# Fitting a minibinder to a flowering-plant adenylate kinase

The surface this binder covers on adenylate kinase, from a flowering plant (Mesangiospermae), has two main parts. In one, helices and an adjoining loop mix charged side chains with exposed hydrophobic ones. In the other, strands and loops offer nonpolar ledges and backbone groups available for hydrogen bonding.

Target sequence: MMMICSSGGSTRGSANLPNKHPCTTLSSKSLQSSQFSSLHFFSTTSLPCLRITSSPKLTTDSLKVAASAKPSPLRVIIAGAPASGKGTQCQLITQKYGLVHIAAGDLLRAEVAEGSENGKQAKEYMEKGLLVPDDIVVMMVRDRLSQPDSQQNGWLLDGYPRSSSQATALKKFGFHPNVFILLEVSDDIVVERVVGRRLDPVTGKIYHLKYSPPETEEIAARLTQRFDDTVDRVKLRLRTHRQNVDAVLSMYEDITIKVNGNVSKEDVFAQINNALTKLLD

Starting binder, with 67 residues and four helices: MSEAEIEEHIREFLDAFFPKPGSFDLKFALFKRYAPEVRARVIRVLELNFPDDDEAINLLSRLKRLQ

Folding the sequences together gives this model.
């Protein structure tokens, strides 16, 4: 998940509102073009009010029925340390709520494999042995969030943003999460989960020497440990994760839900589900 | 080896890398054939751009043992 987060520079597009509803009635020719589009609260317009507030985009001209049929879809950001169980929770959330799961690390692979414009640019940097610039990654995320499936079904953004500049870019493009889920697991539990982890390079199956040991001596003999699954490297990754989260939390304080990840995966999901159900009510 | 030749070998490696997991043996076999300059760049690319990618990390574990 870190490959996008290790991008250096960031790029910001500006994306401000057209004001739209699914079924606006009336002479709506341009309710979208209202001069008060800045007042339509409040993208960067000019003054102090001024640059910071952003409001959800309305995309149709049926203004009178703007509130008509469609509730706003869920828009979720999730953050969690290595081995926090975030991947499991992402699966559970997307299965239950039908959200489009957008994992930032998977975007880079997919864009390059697909041969998109962003993917071609990223590949050129990699061929030269360079870090893919953050502004390319930002555009990948923007483009993915703009797709009809994520707009219609809602989205779960995983691994992005990891800096205040990335969070600012997200807001500038008009992507406003309903909730920021922070999955908290104690450092000791993360270290135990990671240090005991092993991979079978033949099958791709993950084992844990204590909790899910290999079935046979043949499998055990071929297991590998990730080079960064040592105690010292895990602690460094935890520190980096905490710094990244701290940089972002100030941007999302009012929508952050801290989730106790030191309990069973079912109890973790129950906490998340309770929070998400309240947003839908 | 020229920069262009190194980049062409990296392109070859990346083309094998981006398909879904399961081509691990191909990637490892390609790496074993590369000159030291190319090997170093493969390692750098994986470390810089795929630090949390499980396949990349597992590949790096194997590749670094050859060094």
């Amino acid at each position: 998940m870190m490959m996008i987060c290790s991008s250096g520079g960031s790029t910001r597009g500006s994306a401000n509102l057209p004001n739209k509803h699914p079924c606006t009635t009336l002479s709506s020719k341009s309710l979208q073009s209202s001069q008060f589009s800045s007042l339509h609260f409040f993208s960067t317009t000019s003054l102090p009010c001024l640059r910071i507030t952003s409001s959800p985009k309305l995309t149709t001209d049926s203004l009178k029925v703007a509130a008509s049929a469609k509730p706003s879809p869920l828009r979720v950001i999730i953050a969690g340390a290595p081995a926090s169980g975030k991947g499991t929770q992402c699966q559970l959330i997307t299965q239950k709520y039908g959200l489009v799961h957008i994992a930032a690390g998977d975007l880079l692979r997919a864009e390059v494999a697909e041969g998109s414009e962003n993917g071609k640019q990223a590949k050129e940097y990699m061929e030269k042995g360079l870090l893919v610039p953050d502004d390319i990654v930002v555009m990948m995320v923007r483009d993915r969030l703009s797709q009809p499936d994520s707009q219609q079904n809602g989205w779960l953004l995983d691994g992005y943003p990891r800096s205040s500049s990335q969070a600012t870019a997200l807001k500038k493009f008009g992507f406003h999460p309903n909730v920021f889920i922070l999955l908290e697991v104690s450092d000791d539990i993360v270290v135990e989960r990671v240090v005991g982890r092993r991979l079978d390079p033949v099958t791709g199956k993950i084992y844990h020497l204590k909790y899910s040991p290999p079935e046979t001596e043949e499998i055990a003999a071929r297991l590998t440990q990730r080079f960064d699954d040592t105690v010292d490297r895990v602690k460094l990754r935890l520190r980096t994760h905490r710094q990244n989260v701290d940089a972002v939390l100030s941007m999302y304080e009012d929508i952050t839900i801290k989730v106790n990840g030191n309990v069973s995966k079912e109890d973790v999901f129950a906490q998340i589900n309770n929070a998400l159900t309240k947003l839908l009510d | 080896m020229s920069e262009a030749e190194i980049e062409e070998h990296i392109r070859e490696f990346l083309d094998a890398f981006f398909p879904k997991p399961g081509s691990f043996d191909l990637k490892f076999a390609l790496f074993k054939r590369y000159a030291p300059e190319v090997r170093a760049r493969v390692i750098r690319v994986l470390e810089l751009n795929f630090p949390d990618d499980d396949e990349a990390i597992n590949l790096l574990s194997r590749l670094k043992r050859l060094q």

The structures and binding effects here are a prediction model's presumably sensible estimates, and none has been measured. Each variant alters the current lead, meaning the best binder so far, and every replacement is in the binder.

## 1. Phe18Ile

What happens when a branched side chain replaces an aromatic ring at the end of helix 1? Predicted binding is stronger, and this variant becomes the current lead. Phe18 lies against target Arg109 and Val112. Isoleucine keeps both, reaches target Ala113 and hydrogen-bonds to Arg109 through its backbone, suggesting that the smaller residue sits more snugly against this helix.

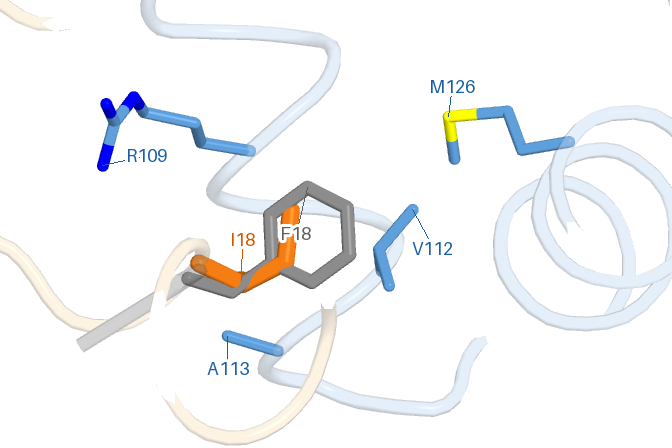
Phe18Ile, with the old side chain gray, the new one orange, and target Arg109, Val112, Ala113 and Met126 blue. In every panel, a dashed line is a polar contact in that particular model; some don't hold up in repeat predictions, and the text doesn't count them.

## 2. Asp25Arg + Ser61Asp + Arg62Val

How does the binder fare with charges rearranged on helices 2 and 4? It ranks higher, and all three replacements carry forward. Asp61 keeps serine's contacts with target Arg226 and the Phe227 backbone while adding Leu199. Val62 still rests on target Pro201, without arginine's hydrogen bond, and Arg25 grazes target Val202 and Thr203. The gain cannot be assigned to any one replacement.

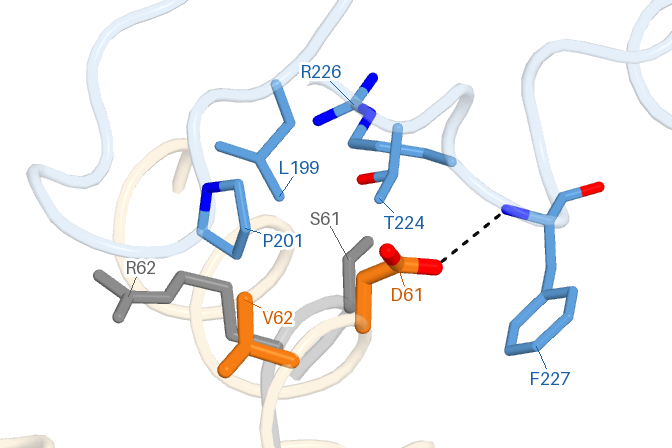
Ser61Asp + Arg62Val near target Leu199, Pro201, Arg226 and Phe227, with the old binder overlaid on the new pose.

## 3. Asp61Tyr

Does a large aromatic residue suit this spot on helix 4? Predicted binding is reduced, so Asp61 stays. Tyrosine spreads onto target Thr224 and Gln225 and hydrogen-bonds to both, but gives up the bond to the Phe227 backbone. Binder Val62 and Arg65 also lose their contacts, so the ring may gain its footing at its neighbours' expense.

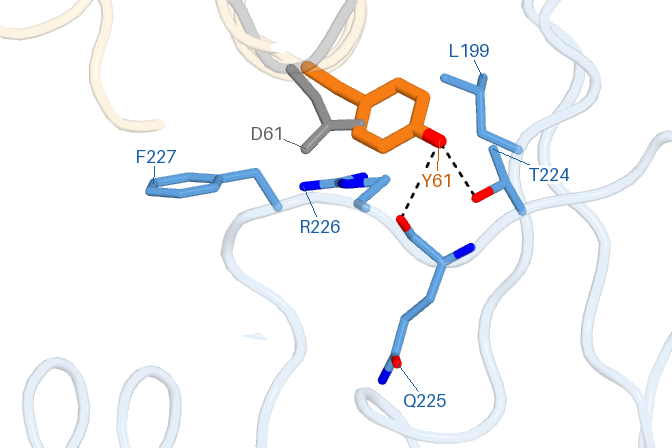
Asp61Tyr beside target Leu199 and Thr224 through Phe227.

## 4. Lys20Asp + Asn49Trp + Glu55Trp

What comes of an acidic loop residue plus tryptophans on helices 3 and 4? The variant ranks far lower and is set aside. Trp49 reaches more hydrophobic surface but loses asparagine's hydrogen bond to the target Val132 backbone. Trp55 forfeits the salt bridge to target Arg109, Asp20 makes no lasting contact, and the binder shifts. Lost polar pairings and added bulk are both plausible causes.

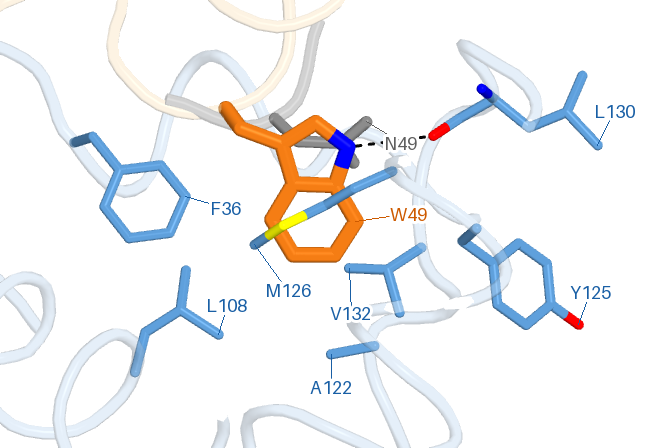
Asn49Trp among target Leu108, Ala122, Tyr125, Met126, Leu130 and Val132.

## 5. Pro21Gly + Phe28Val

Do smaller residues in the first loop and helix 2 make a difference? Predicted binding is improved, giving a new current lead. Neither position touches the target consistently, before or after. Nearby binder Lys20 now leans on target Arg109, but the contacts do not clearly explain the gain.

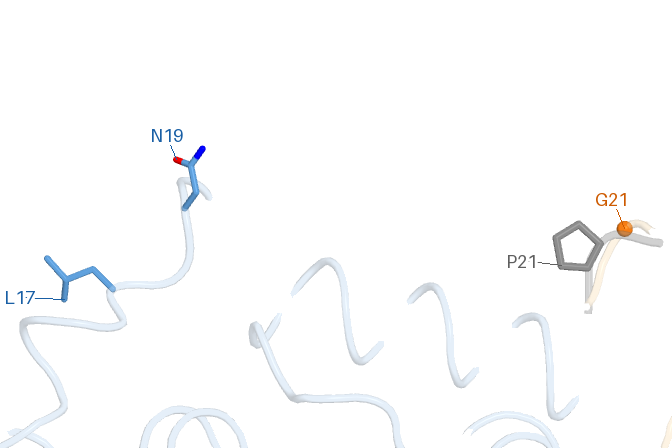
Pro21Gly with target Leu17 and Asn19.

## 6. Asn58Leu

What if a polar residue on helix 4 becomes a hydrophobic one of similar size? Predicted binding is weaker, and Asn58 is retained. Asparagine touches target Leu199 and Ile206 while hydrogen-bonding to Arg226 and the Gly204 backbone. Leucine keeps only Ile206, which suggests that this site rewards the amide's polar bonds.

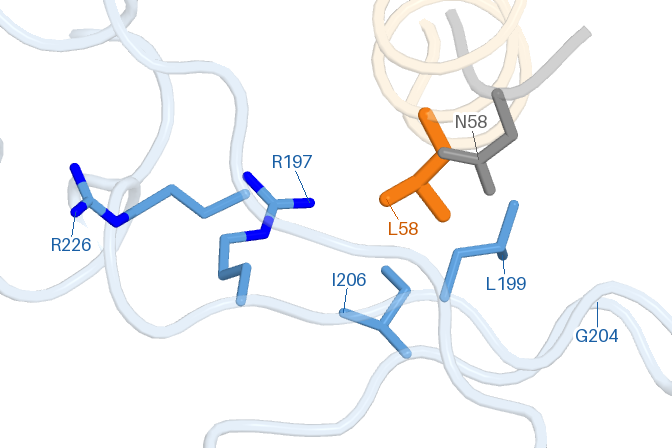
Asn58Leu near target Leu199, Gly204, Ile206 and Arg226.

## 7. Phe24Gln + Arg25Glu + Asp61Ser

How do an amide and an acid on helix 2 combine with serine on helix 4? Predicted binding is much weaker, so the current lead stands. Gln24 loses the ring's contact with target Thr203 and Gly204, Glu25 has no steady partner, and Ser61 only skims target Arg226 and Phe227. The binder shifts, and its Asn58 and Val62 lose contacts too, consistent with a general loosening along this patch.

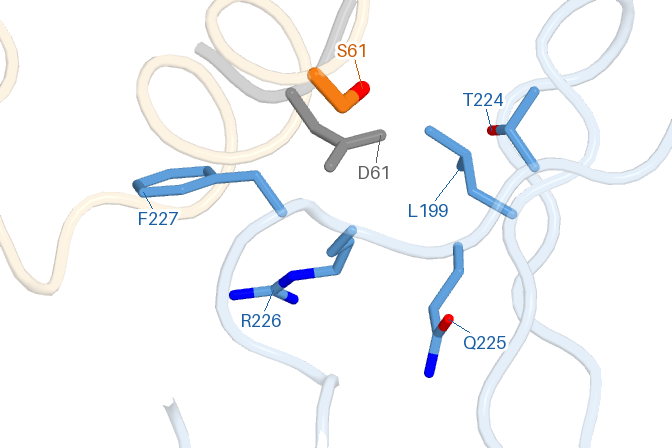
Asp61Ser with target Leu199, Arg226 and Phe227.

## 8. Arg11Glu + Asp61His

What follows from reversing a charge on helix 1 and placing histidine on helix 4? The ranking is about the same, and neither replacement is kept. Glu11 trades a salt bridge with target Glu127 for one with Lys123, while staying near Glu127's like charge. His61 hydrogen-bonds to target Thr224 instead of Phe227. These exchanges may roughly cancel.

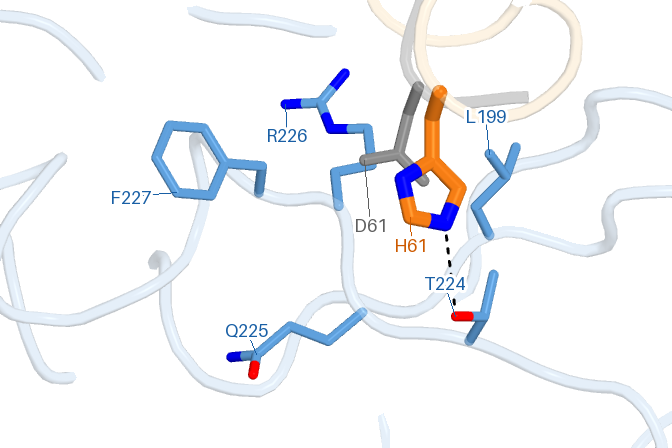
Asp61His beside target Leu199, Thr224, Arg226 and Phe227.

## 9. Ile10Met + Asp53Glu + Lys64Arg

Do conservative replacements across the binder move the prediction? Predicted binding is essentially unchanged, and the current lead remains. Met10 on helix 1 still touches target Glu127, and Glu53 in the loop before helix 4 preserves the salt bridge to target Arg109. Position 64 on helix 4 has no regular partner either way.

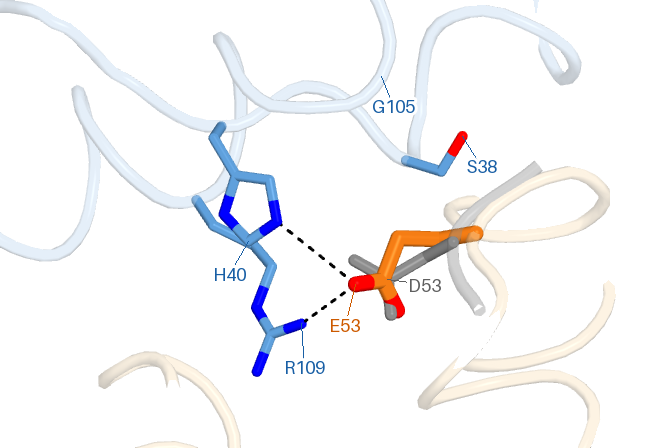
Asp53Glu near target Gly105 and Arg109.

## 10. Ile10Met + Phe17Trp

And if Met10 comes with a larger ring on helix 1? This variant ranks about level with the current lead and is not adopted. Met10 again meets target Glu127. Like phenylalanine, Trp17 lies against target Arg109 and hydrogen-bonds to it through the binder backbone, so the extra ring appears to add little.

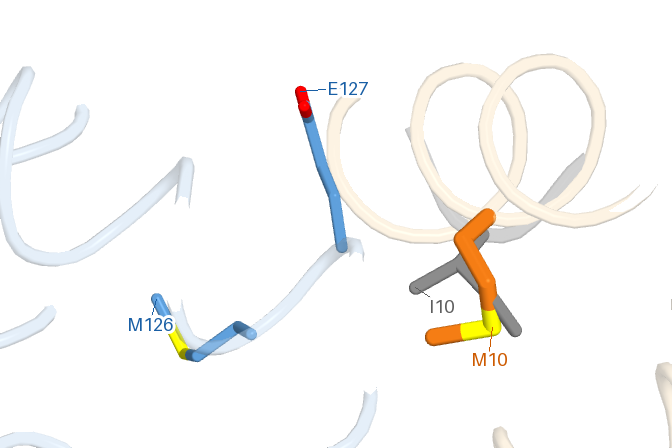
Ile10Met beside target Met126 and Glu127.

## 11. Ile10Arg + Asp61Gln + Arg65His

How does arginine on helix 1 fare alongside glutamine and histidine on helix 4? The combination ranks lower and is dropped. Arg10 loses contact with target Glu127 despite their opposite charges, and binder Glu7 and Arg11 no longer nestle against it. Gln61 keeps aspartate's contacts and bonds to the target Gln225 backbone, which His65 releases. The cost could arise on either helix.

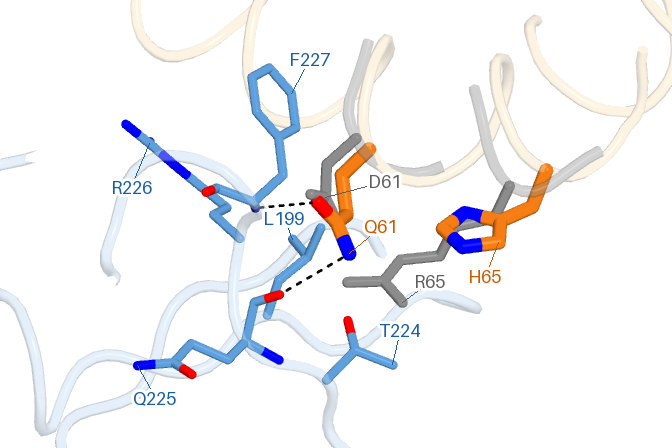
Asp61Gln + Arg65His near target Leu199, Gln225, Arg226 and Phe227.

## 12. Arg25Glu

What does this charge reversal on helix 2 do alone? Predicted binding holds about steady, and Arg25 stays. Arginine only brushes target Val202, while glutamate rests against it. The large drop in variant 7 therefore probably involves Phe24Gln, Asp61Ser or the combination of replacements.

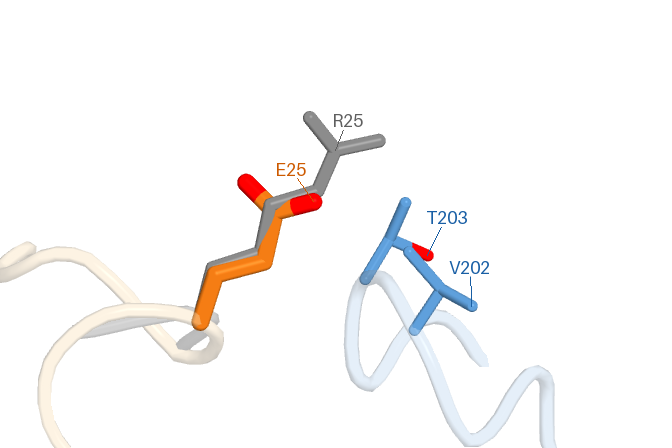
Arg25Glu beside target Val202 and Thr203.

## 13. Arg25Pro

How does the same position take proline? The ranking hardly moves, leaving the current lead in place. Proline makes the same glancing contact with target Val202. It often disrupts helices, but may be tolerated here because position 25 lies near the start of helix 2.

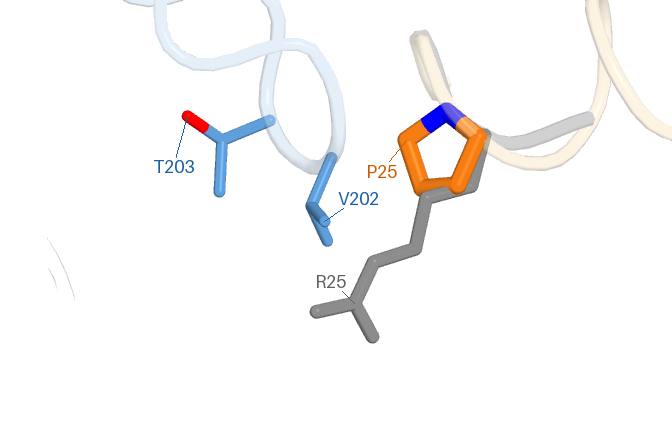
Arg25Pro beside target Val202 and Thr203.

## 14. Asp15Glu

Does lengthening an acid on helix 1 matter? Predicted binding is much the same, and Asp15 is kept. Its salt bridge to target Lys123 fades to a marginal contact with glutamate, suggesting that this pairing contributes little.

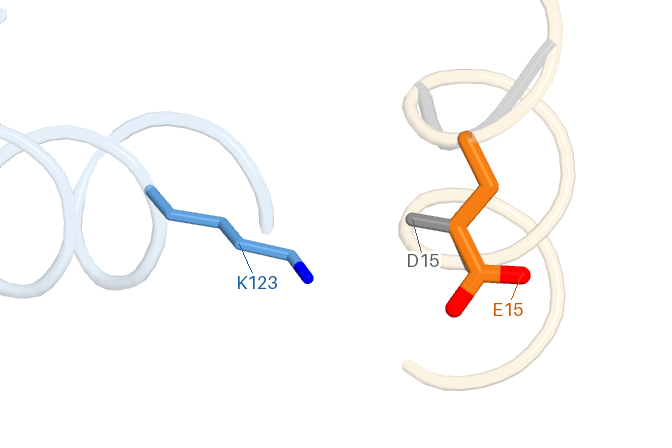
Asp15Glu near target Lys123, with the old binder overlaid on the new pose.

## 15. Phe50Tyr + Arg65Tyr

What about tyrosines in the loop after helix 3 and near the end of helix 4? Predicted binding is reduced, and neither carries forward. Tyr50 keeps the contacts with target Leu108, Arg109 and Met126, whereas Tyr65 loses the bond to the target Gln225 backbone. Variant 8 also loses that bond without ranking lower, so a hydroxyl in position 50's largely nonpolar surroundings may contribute.

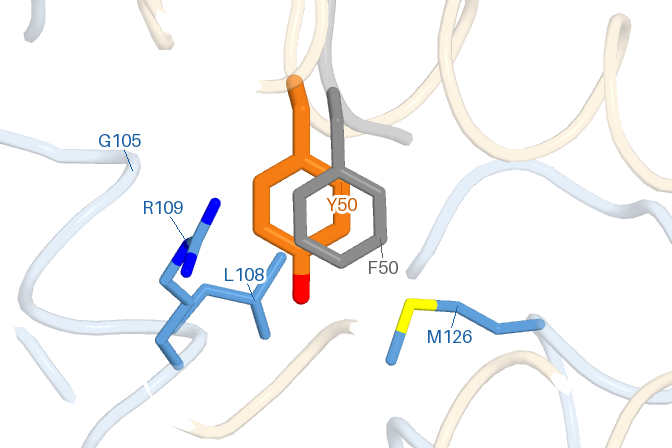
Phe50Tyr among target Gly105, Leu108, Arg109 and Met126.

## What this target wants from a binder

The best design overall is variant 5, which carries Phe18Ile + Pro21Gly + Asp25Arg + Phe28Val + Ser61Asp + Arg62Val. It ranks far higher than the start, and its interface is predicted with confidence.

Final sequence: MSEAEIEEHIREFLDAFIPKGGSFRLKVALFKRYAPEVRARVIRVLELNFPDDDEAINLLDVLKRLQ

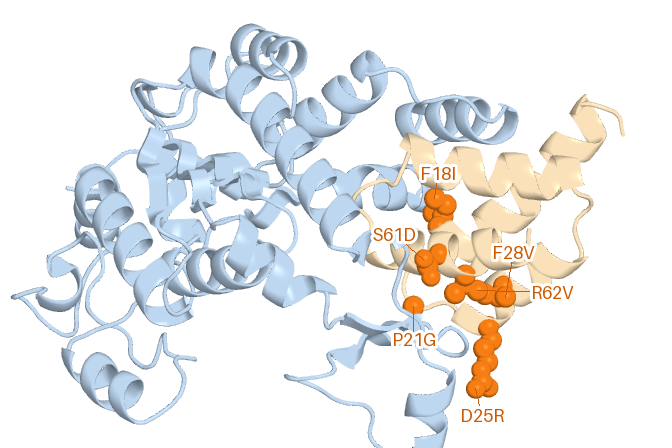
The final complex, with the target pale blue, the binder pale orange and side chains that differ from the start as orange spheres.

On the helical patch, the predictions favor isoleucine over phenylalanine at binder position 18, against target Val112 and Ala113. The best design also covers target Met126 with hydrophobic Leu14, Val45 and Phe50, pairs target Arg109 with acidic Asp53 and Glu55, and bonds to the target's loop backbone through Asn49.

On the strand-and-loop patch, the predictions favor a hydrogen-bonding asparagine at binder position 58 and a compact aspartate over tyrosine at 61. Support for binder Phe24, Val62 and Arg65, and for small residues at 21 and 28, comes only from combined replacements. Binder position 25 is permissive, while 15, 17 and 53 appear to accept similar side chains.

The predictions argue against leucine at binder position 58, tyrosine at 61, and combinations that swap the polar residues at 49 and 55 for bulky rings or strip the contacts at 24 and 61.